The binder covered a helical surface on a LysR family transcriptional regulator from Heliorestis, whose sequence here may represent a single domain. Leucines, a valine and a cysteine offered nonpolar packing among charged lysine, arginine, glutamate and aspartate side chains. All structures and effects on binding were computed rather than measured.

Target sequence: MNFNQLKVFCLVAEVKSFSKAAKLAHLTQPAISSQIQSLESTLGATLFTRTSTGVYLTDAGQVAHHYIKKMLLIQEELNDQLRLHDQYLP

Starting nanobody: QVQLVESGGGSVQAGGSLRLSCAASGNTSSLYAMGWFRQGPGKEREGVASIKIRSGRTYYTDSVKGRFTISQDNAKNTIYLQMNSLKPEDTAMYFCAGLTEFSYYLFYLLEYGYWGRGTQVTVSS

Residues were numbered sequentially along each chain, without an antibody numbering scheme. Among the nanobody's binding loops, CDR3 made most of the contact. Its F102 lay against target K69, L72 and L73, while Y104 and Y105 covered the region around target L11 and E14. Y32 in CDR1 and K52 in CDR2 both engaged target E76. Each design was made from the best sequence so far, called the parent.

## Design 1

With the CDR3 replacements L99→V/F102→Y/S103→A/Y104→E, predicted binding was improved, and this design became the parent. Y102 kept the packing against target K69 and L72 and exchanged L73 for E76. E104 gave up the tyrosine's contacts with target C10 and L72 but stayed against K7 and L11, adding a backbone hydrogen bond to E14. Positions 99 and 103 still made little or no contact.

Elsewhere, binder Y32 reached target L73 and binder E101 formed a salt bridge with K69, although binder E111 approached the like-charged E14. The gain could not be assigned to any one replacement.

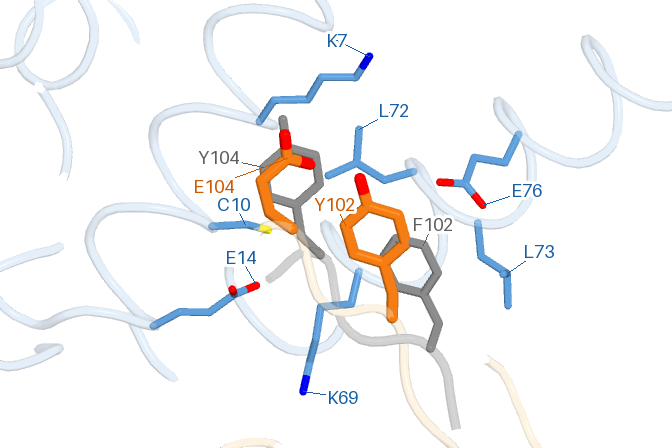
Y104→E and F102→Y near target K7, E14, K69 and E76, with old side chains gray, new ones orange and target residues blue. Dashes in these pictures mark polar contacts in a single prediction; the discussion ignores those that don't recur across predictions.

## Design 2

R57→D/E101→D/E104→Q/Y108→W, spanning CDR2 and CDR3, greatly reduced predicted binding. No reliable complex emerged, so the new contacts were unknown. The changes shortened the salt-bridge partner of target K69, neutralized the side chain beside K7 and enlarged the ring against E14 and V15. Any of these might have outweighed the benefit of removing a positive charge near target R83.

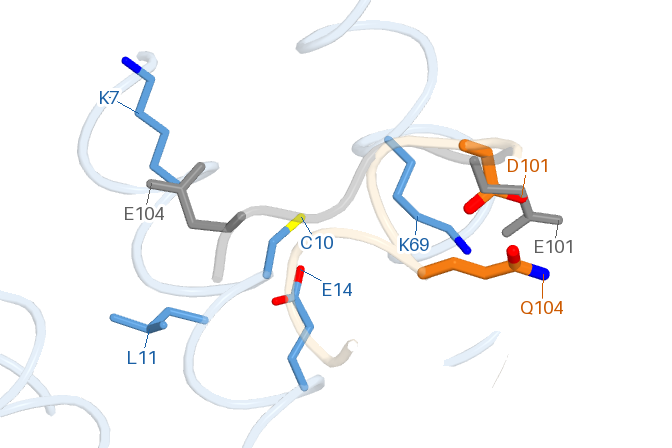
E104→Q and E101→D laid onto the parent's pose, near target K7, L11, E14 and K69.

## Design 3

Predicted binding was reduced by Y32→R in CDR1. The tyrosine had rested against target L73 and E76 and hydrogen-bonded to the latter, whereas arginine kept only L73. Although binder Y102 picked up L73 and binder E111 paired with K69, the ring and hydroxyl apparently suited E76 better than an opposite charge that failed to pair with it.

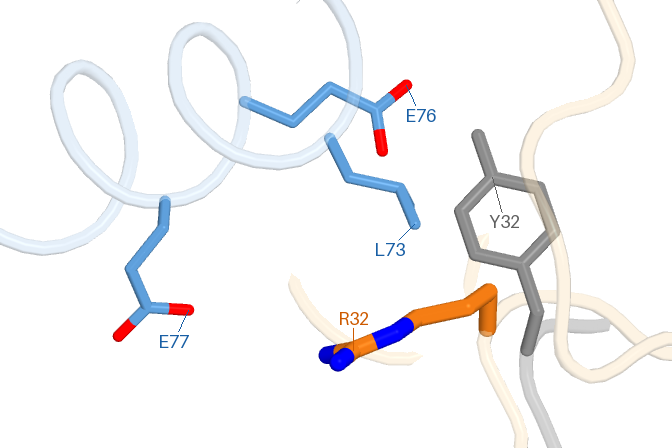
Y32→R beside target L73, E76 and E77.

## Design 4

A103→V in CDR3 greatly improved predicted binding and was carried forward. Both side chains only grazed target E14, so the contacts did not explain the gain. One possibility was that valine, whose branched side chain restricts backbone motion, steadied the loop.

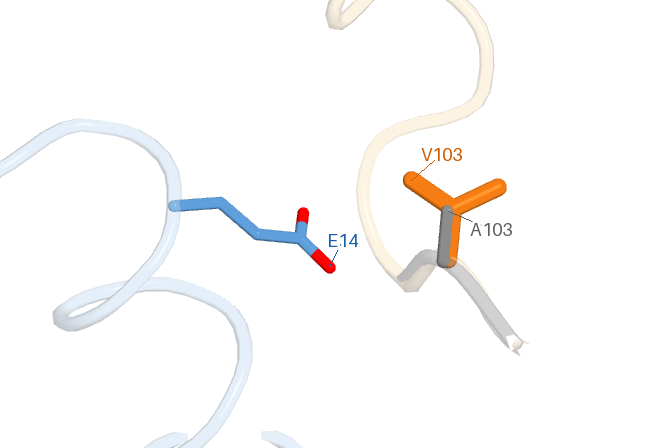
A103→V beside target E14.

## Design 5

Y32→E/S55→G/R57→M/Y102→I altered all three loops, and predicted binding was sharply reduced. The binder could not be placed with confidence. In the parent's arrangement, binder E32 would have faced the like-charged target E76, and I102 would have lacked the ring that covered K69, L72 and E76. The effects of the CDR2 changes, near target D80 and R83, could not be separated from these.

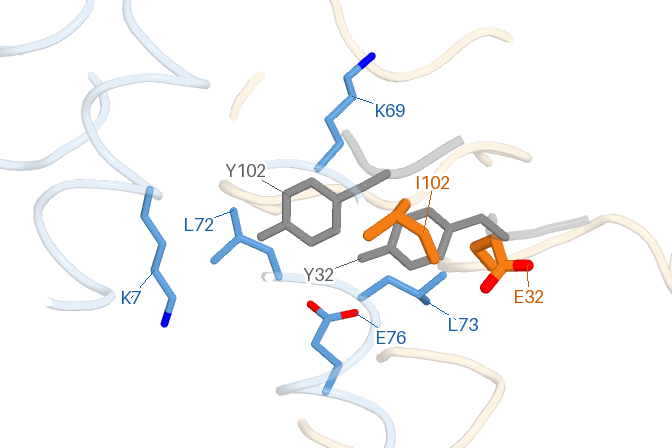
Y102→I and Y32→E near target K69, L72, L73 and E76.

## Design 6

After Y32→N/V103→R/E104→D/Y105→N, predicted binding was greatly reduced, with no dependable model of the complex. Small amides replaced the rings that had met target L73, E76 and L24, while aspartate shortened the side chain lying along K7, C10 and L11. Lost packing was a plausible cause, as was the long, charged arginine at binder position 103.

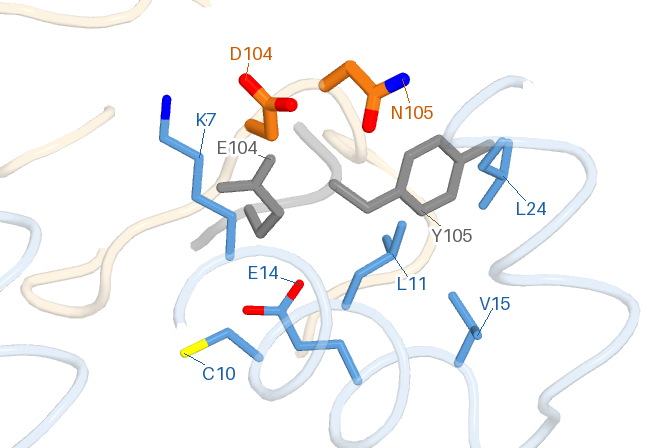
E104→D and Y105→N near target K7, L11, E14 and L24.

## Design 7

The combination Y32→L/S55→D/Y102→N/Y108→R strongly reduced predicted binding and left the binder's position uncertain. Leucine could not reproduce the hydrogen bond from binder Y32 to target E76, and asparagine offered less packing surface than Y102. The design also put an acid near target D80 and removed the tyrosine bonded to the backbone of E14. Each change may have contributed.

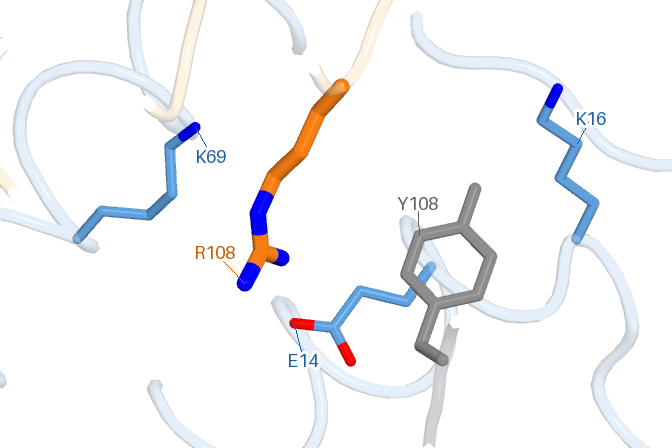
Y108→R laid onto the parent's pose, near target E14, K16 and K69.

## Design 8

V103→H alone greatly reduced predicted binding. Histidine pressed against target E14, which valine had only brushed, but neighboring binder E104 lost contact with C10. The larger side chain may have shifted the loop, gaining a local contact at the expense of overall fit.

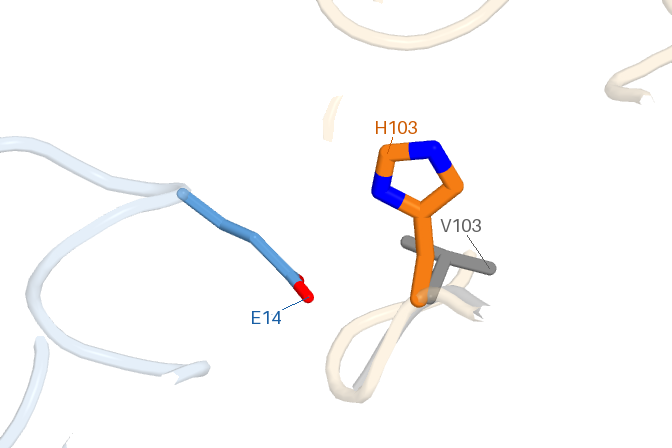
V103→H beside target E14.

## Design 9

With Y102→V, predicted binding was much reduced. The tyrosine had spanned target K69, L72 and E76, whereas valine touched only L73, and binder E104 again lost C10. Nonpolar character alone seemed insufficient here. An aromatic ring can cover both leucines and the hydrocarbon stems of charged residues, a reach that valine lacks.

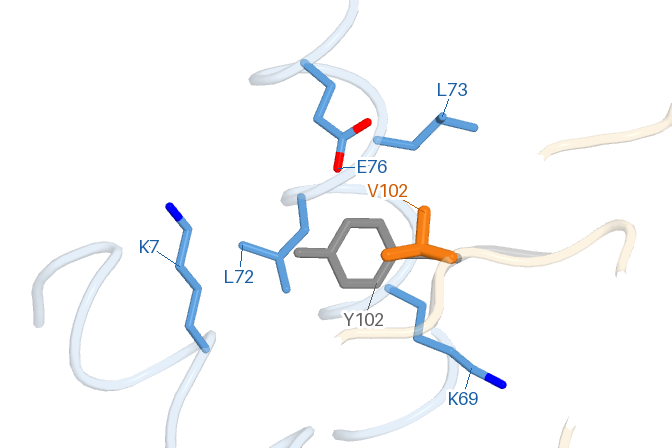
Y102→V near target K69, L72, L73 and E76.

## Design 10

The CDR3 pair Y108→L/E111→N improved predicted binding and gave the next parent. Leucine kept the packing against target E14 but lost the tyrosine's hydrogen bond to its backbone. At binder position 111, a salt bridge with K69 gave way to packing and a hydrogen bond with E14. Binder R57 also no longer lay close to the like-charged R83.

A neutral amide plausibly suited the acidic E14, particularly as binder E101 already paired with K69, but neither replacement was tested alone.

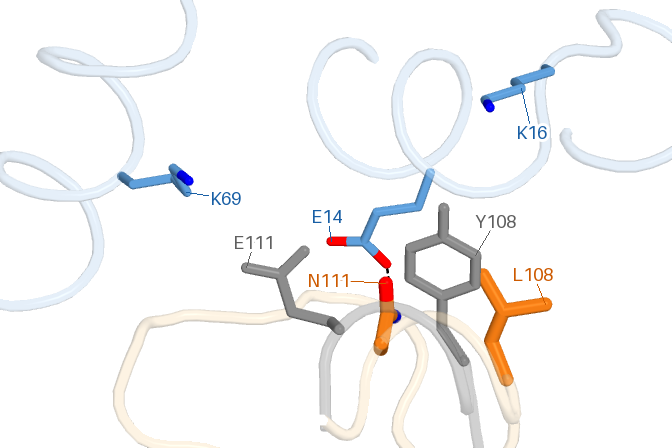
Y108→L and E111→N near target E14, K16 and K69.

## Design 11

Predicted binding was greatly reduced by E104→Y/N111→D. The restored tyrosine kept target K7, L11 and the backbone hydrogen bond to E14, but lost C10. Aspartate replaced the amide's hydrogen bond to E14 with a nearby negative charge, making repulsion a likely contributor. Elsewhere, binder Y102 reached C10 and binder L108 reached V15, while binder K52 lost its packing against E76.

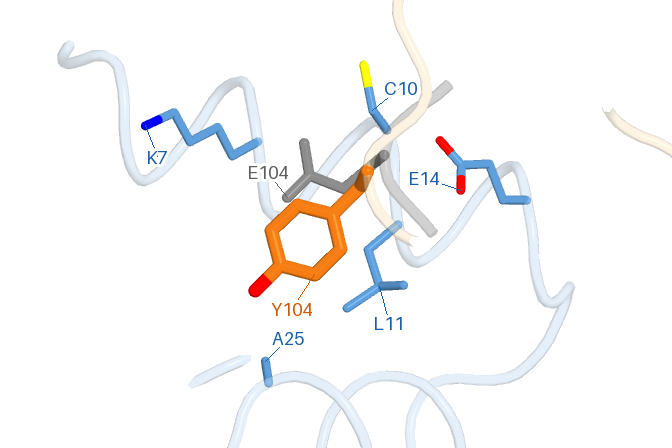
E104→Y near target K7, C10, L11 and E14.

## Design 12

Y102→G/Y105→W left predicted binding sharply reduced and yielded no trustworthy bound arrangement. Glycine removed the ring that covered target K69, L72, L73 and E76, and probably loosened CDR3. Tryptophan may also have fitted poorly where tyrosine had met target L24.

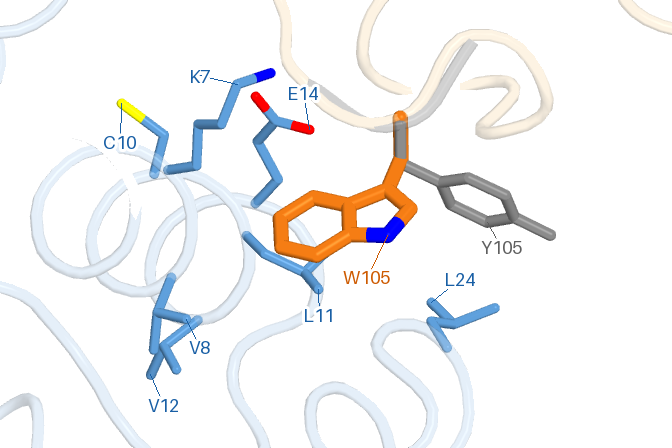
Y105→W laid onto the parent's pose, near target L11, E14 and L24.

## Design 13

With E101→D in CDR3, predicted binding was essentially unchanged, and the parent was retained. Aspartate preserved the salt bridge with target K69 and also packed against it. The flexible lysine could apparently accommodate either length of acid.

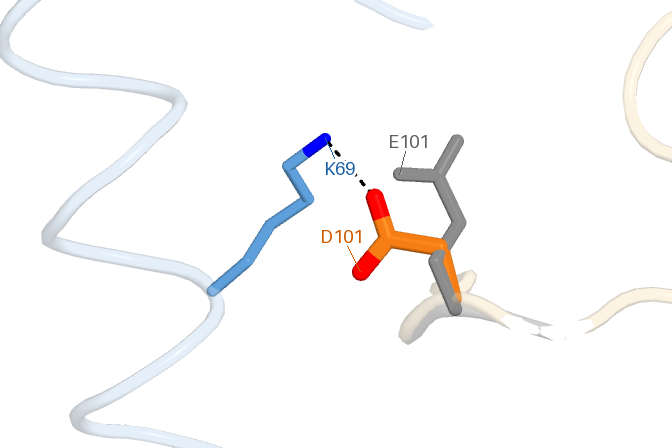
E101→D beside target K69.

## Design 14

Y32→H/E101→D/V103→N/N111→Y greatly reduced predicted binding, and no convincing complex was obtained. Because D101 had been tolerated alone, the other replacements were likelier causes. They altered hydrogen-bond partners of target E76 and E14 and made binder position 103 polar.

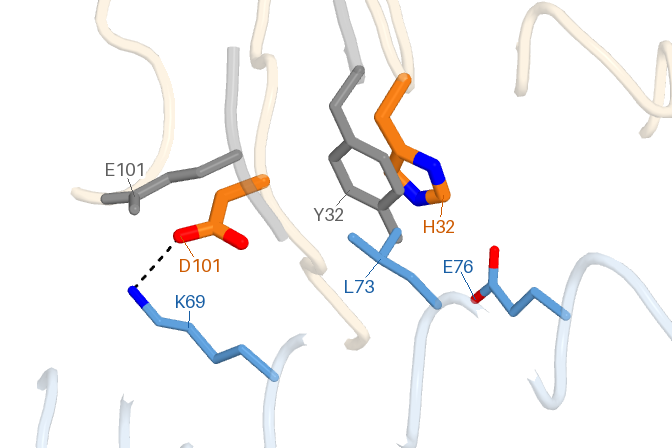
Y32→H and E101→D near target K69, L73 and E76.

## Design 15

For Y105→W/N111→H, predicted binding was strongly reduced. Tryptophan made no lasting contact, losing both the packing against target L24 and the backbone hydrogen bond to E14. Histidine scarcely reached E14, to which asparagine had been bonded, and binder Y102 lost E76. The region around E14 appeared to accommodate this larger pair poorly.

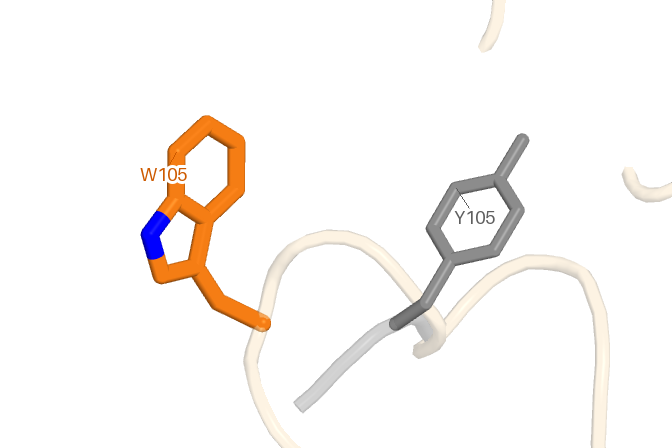
Y105→W with the parent laid onto the new pose and no target residue close enough to be drawn.

## Design 16

Y102→R/V103→Q/Y105→H/N111→R greatly reduced predicted binding. Binder R102 formed a salt bridge with target E76 and kept L72 and L73, but no longer packed against K69 or E76. Binder H105 retained the tyrosine's contacts, Q103 remained peripheral, and R111 lost hold of target E14. Elsewhere in the binder, L108 gained target V15, K52 lost packing against E76, and R57 again approached R83. Added positive charge was evidently no guarantee of a better fit, even near glutamates.

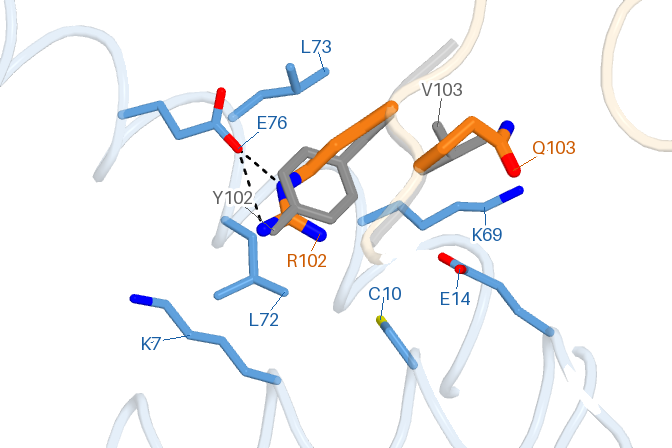
Y102→R and V103→Q near target E14, K69, L72, L73 and E76.

## Design 17

Predicted binding was much reduced with Y102→F/V103→H. Phenylalanine kept all the tyrosine's packing partners, while histidine only skimmed target E14 and K69, and binder N111 lost its packing against E14. Histidine was the likelier cause, given its effect alone in design 8.

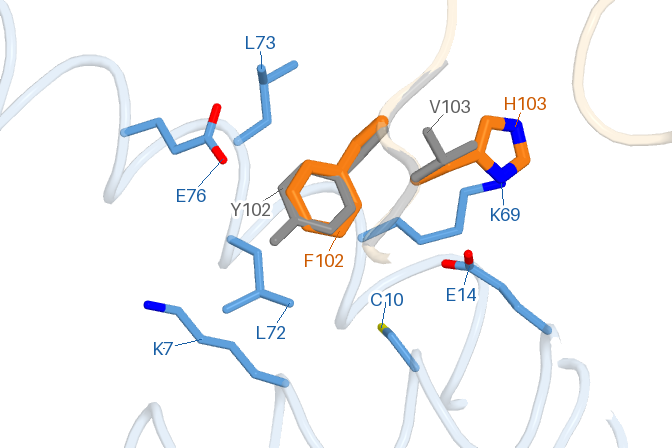
Y102→F and V103→H near target E14, K69, L72, L73 and E76.

## The resulting interface

Design 10 was the best overall, with a confidently modelled interface and predicted binding greatly improved over the start. It carried L99→V/F102→Y/S103→V/Y104→E/Y108→L/E111→N.

Final nanobody: QVQLVESGGGSVQAGGSLRLSCAASGNTSSLYAMGWFRQGPGKEREGVASIKIRSGRTYYTDSVKGRFTISQDNAKNTIYLQMNSLKPEDTAMYFCAGVTEYVEYLFLLLNYGYWGRGTQVTVSS

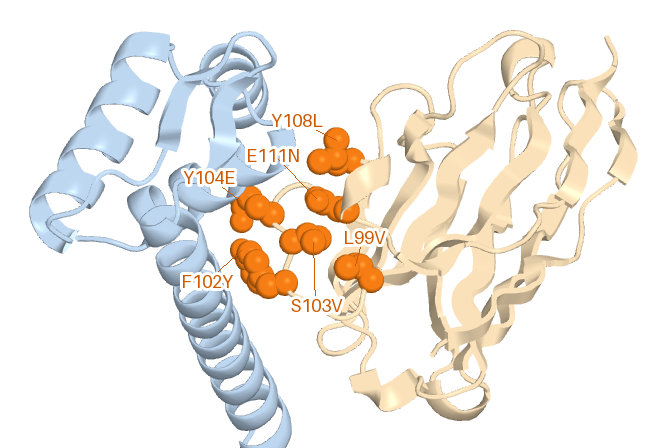
The final complex, with the target pale blue, the binder pale orange and side chains that differ from the start as orange spheres.

On the target helix bearing K69, L72, L73 and E76, the predictions favored a binder with tyrosine at 32, an aromatic ring at 102 and an acid of either length at 101. Binder K52 supplied a salt bridge to E76 but was never varied. Around target L11 and E14, the favored binder combined E104 and Y105, which provided packing and backbone hydrogen bonds, with nonpolar L108 and neutral, hydrogen-bonding N111. These positions were changed only in combinations, so their individual preferences remained less certain. Valine was strongly favored at 103 despite making little contact.

The predictions argued against arginine at 32, a small side chain at 102 and histidine at 103. More tentatively, they disfavored tryptophan at 105 and a charged or bulky residue at 111.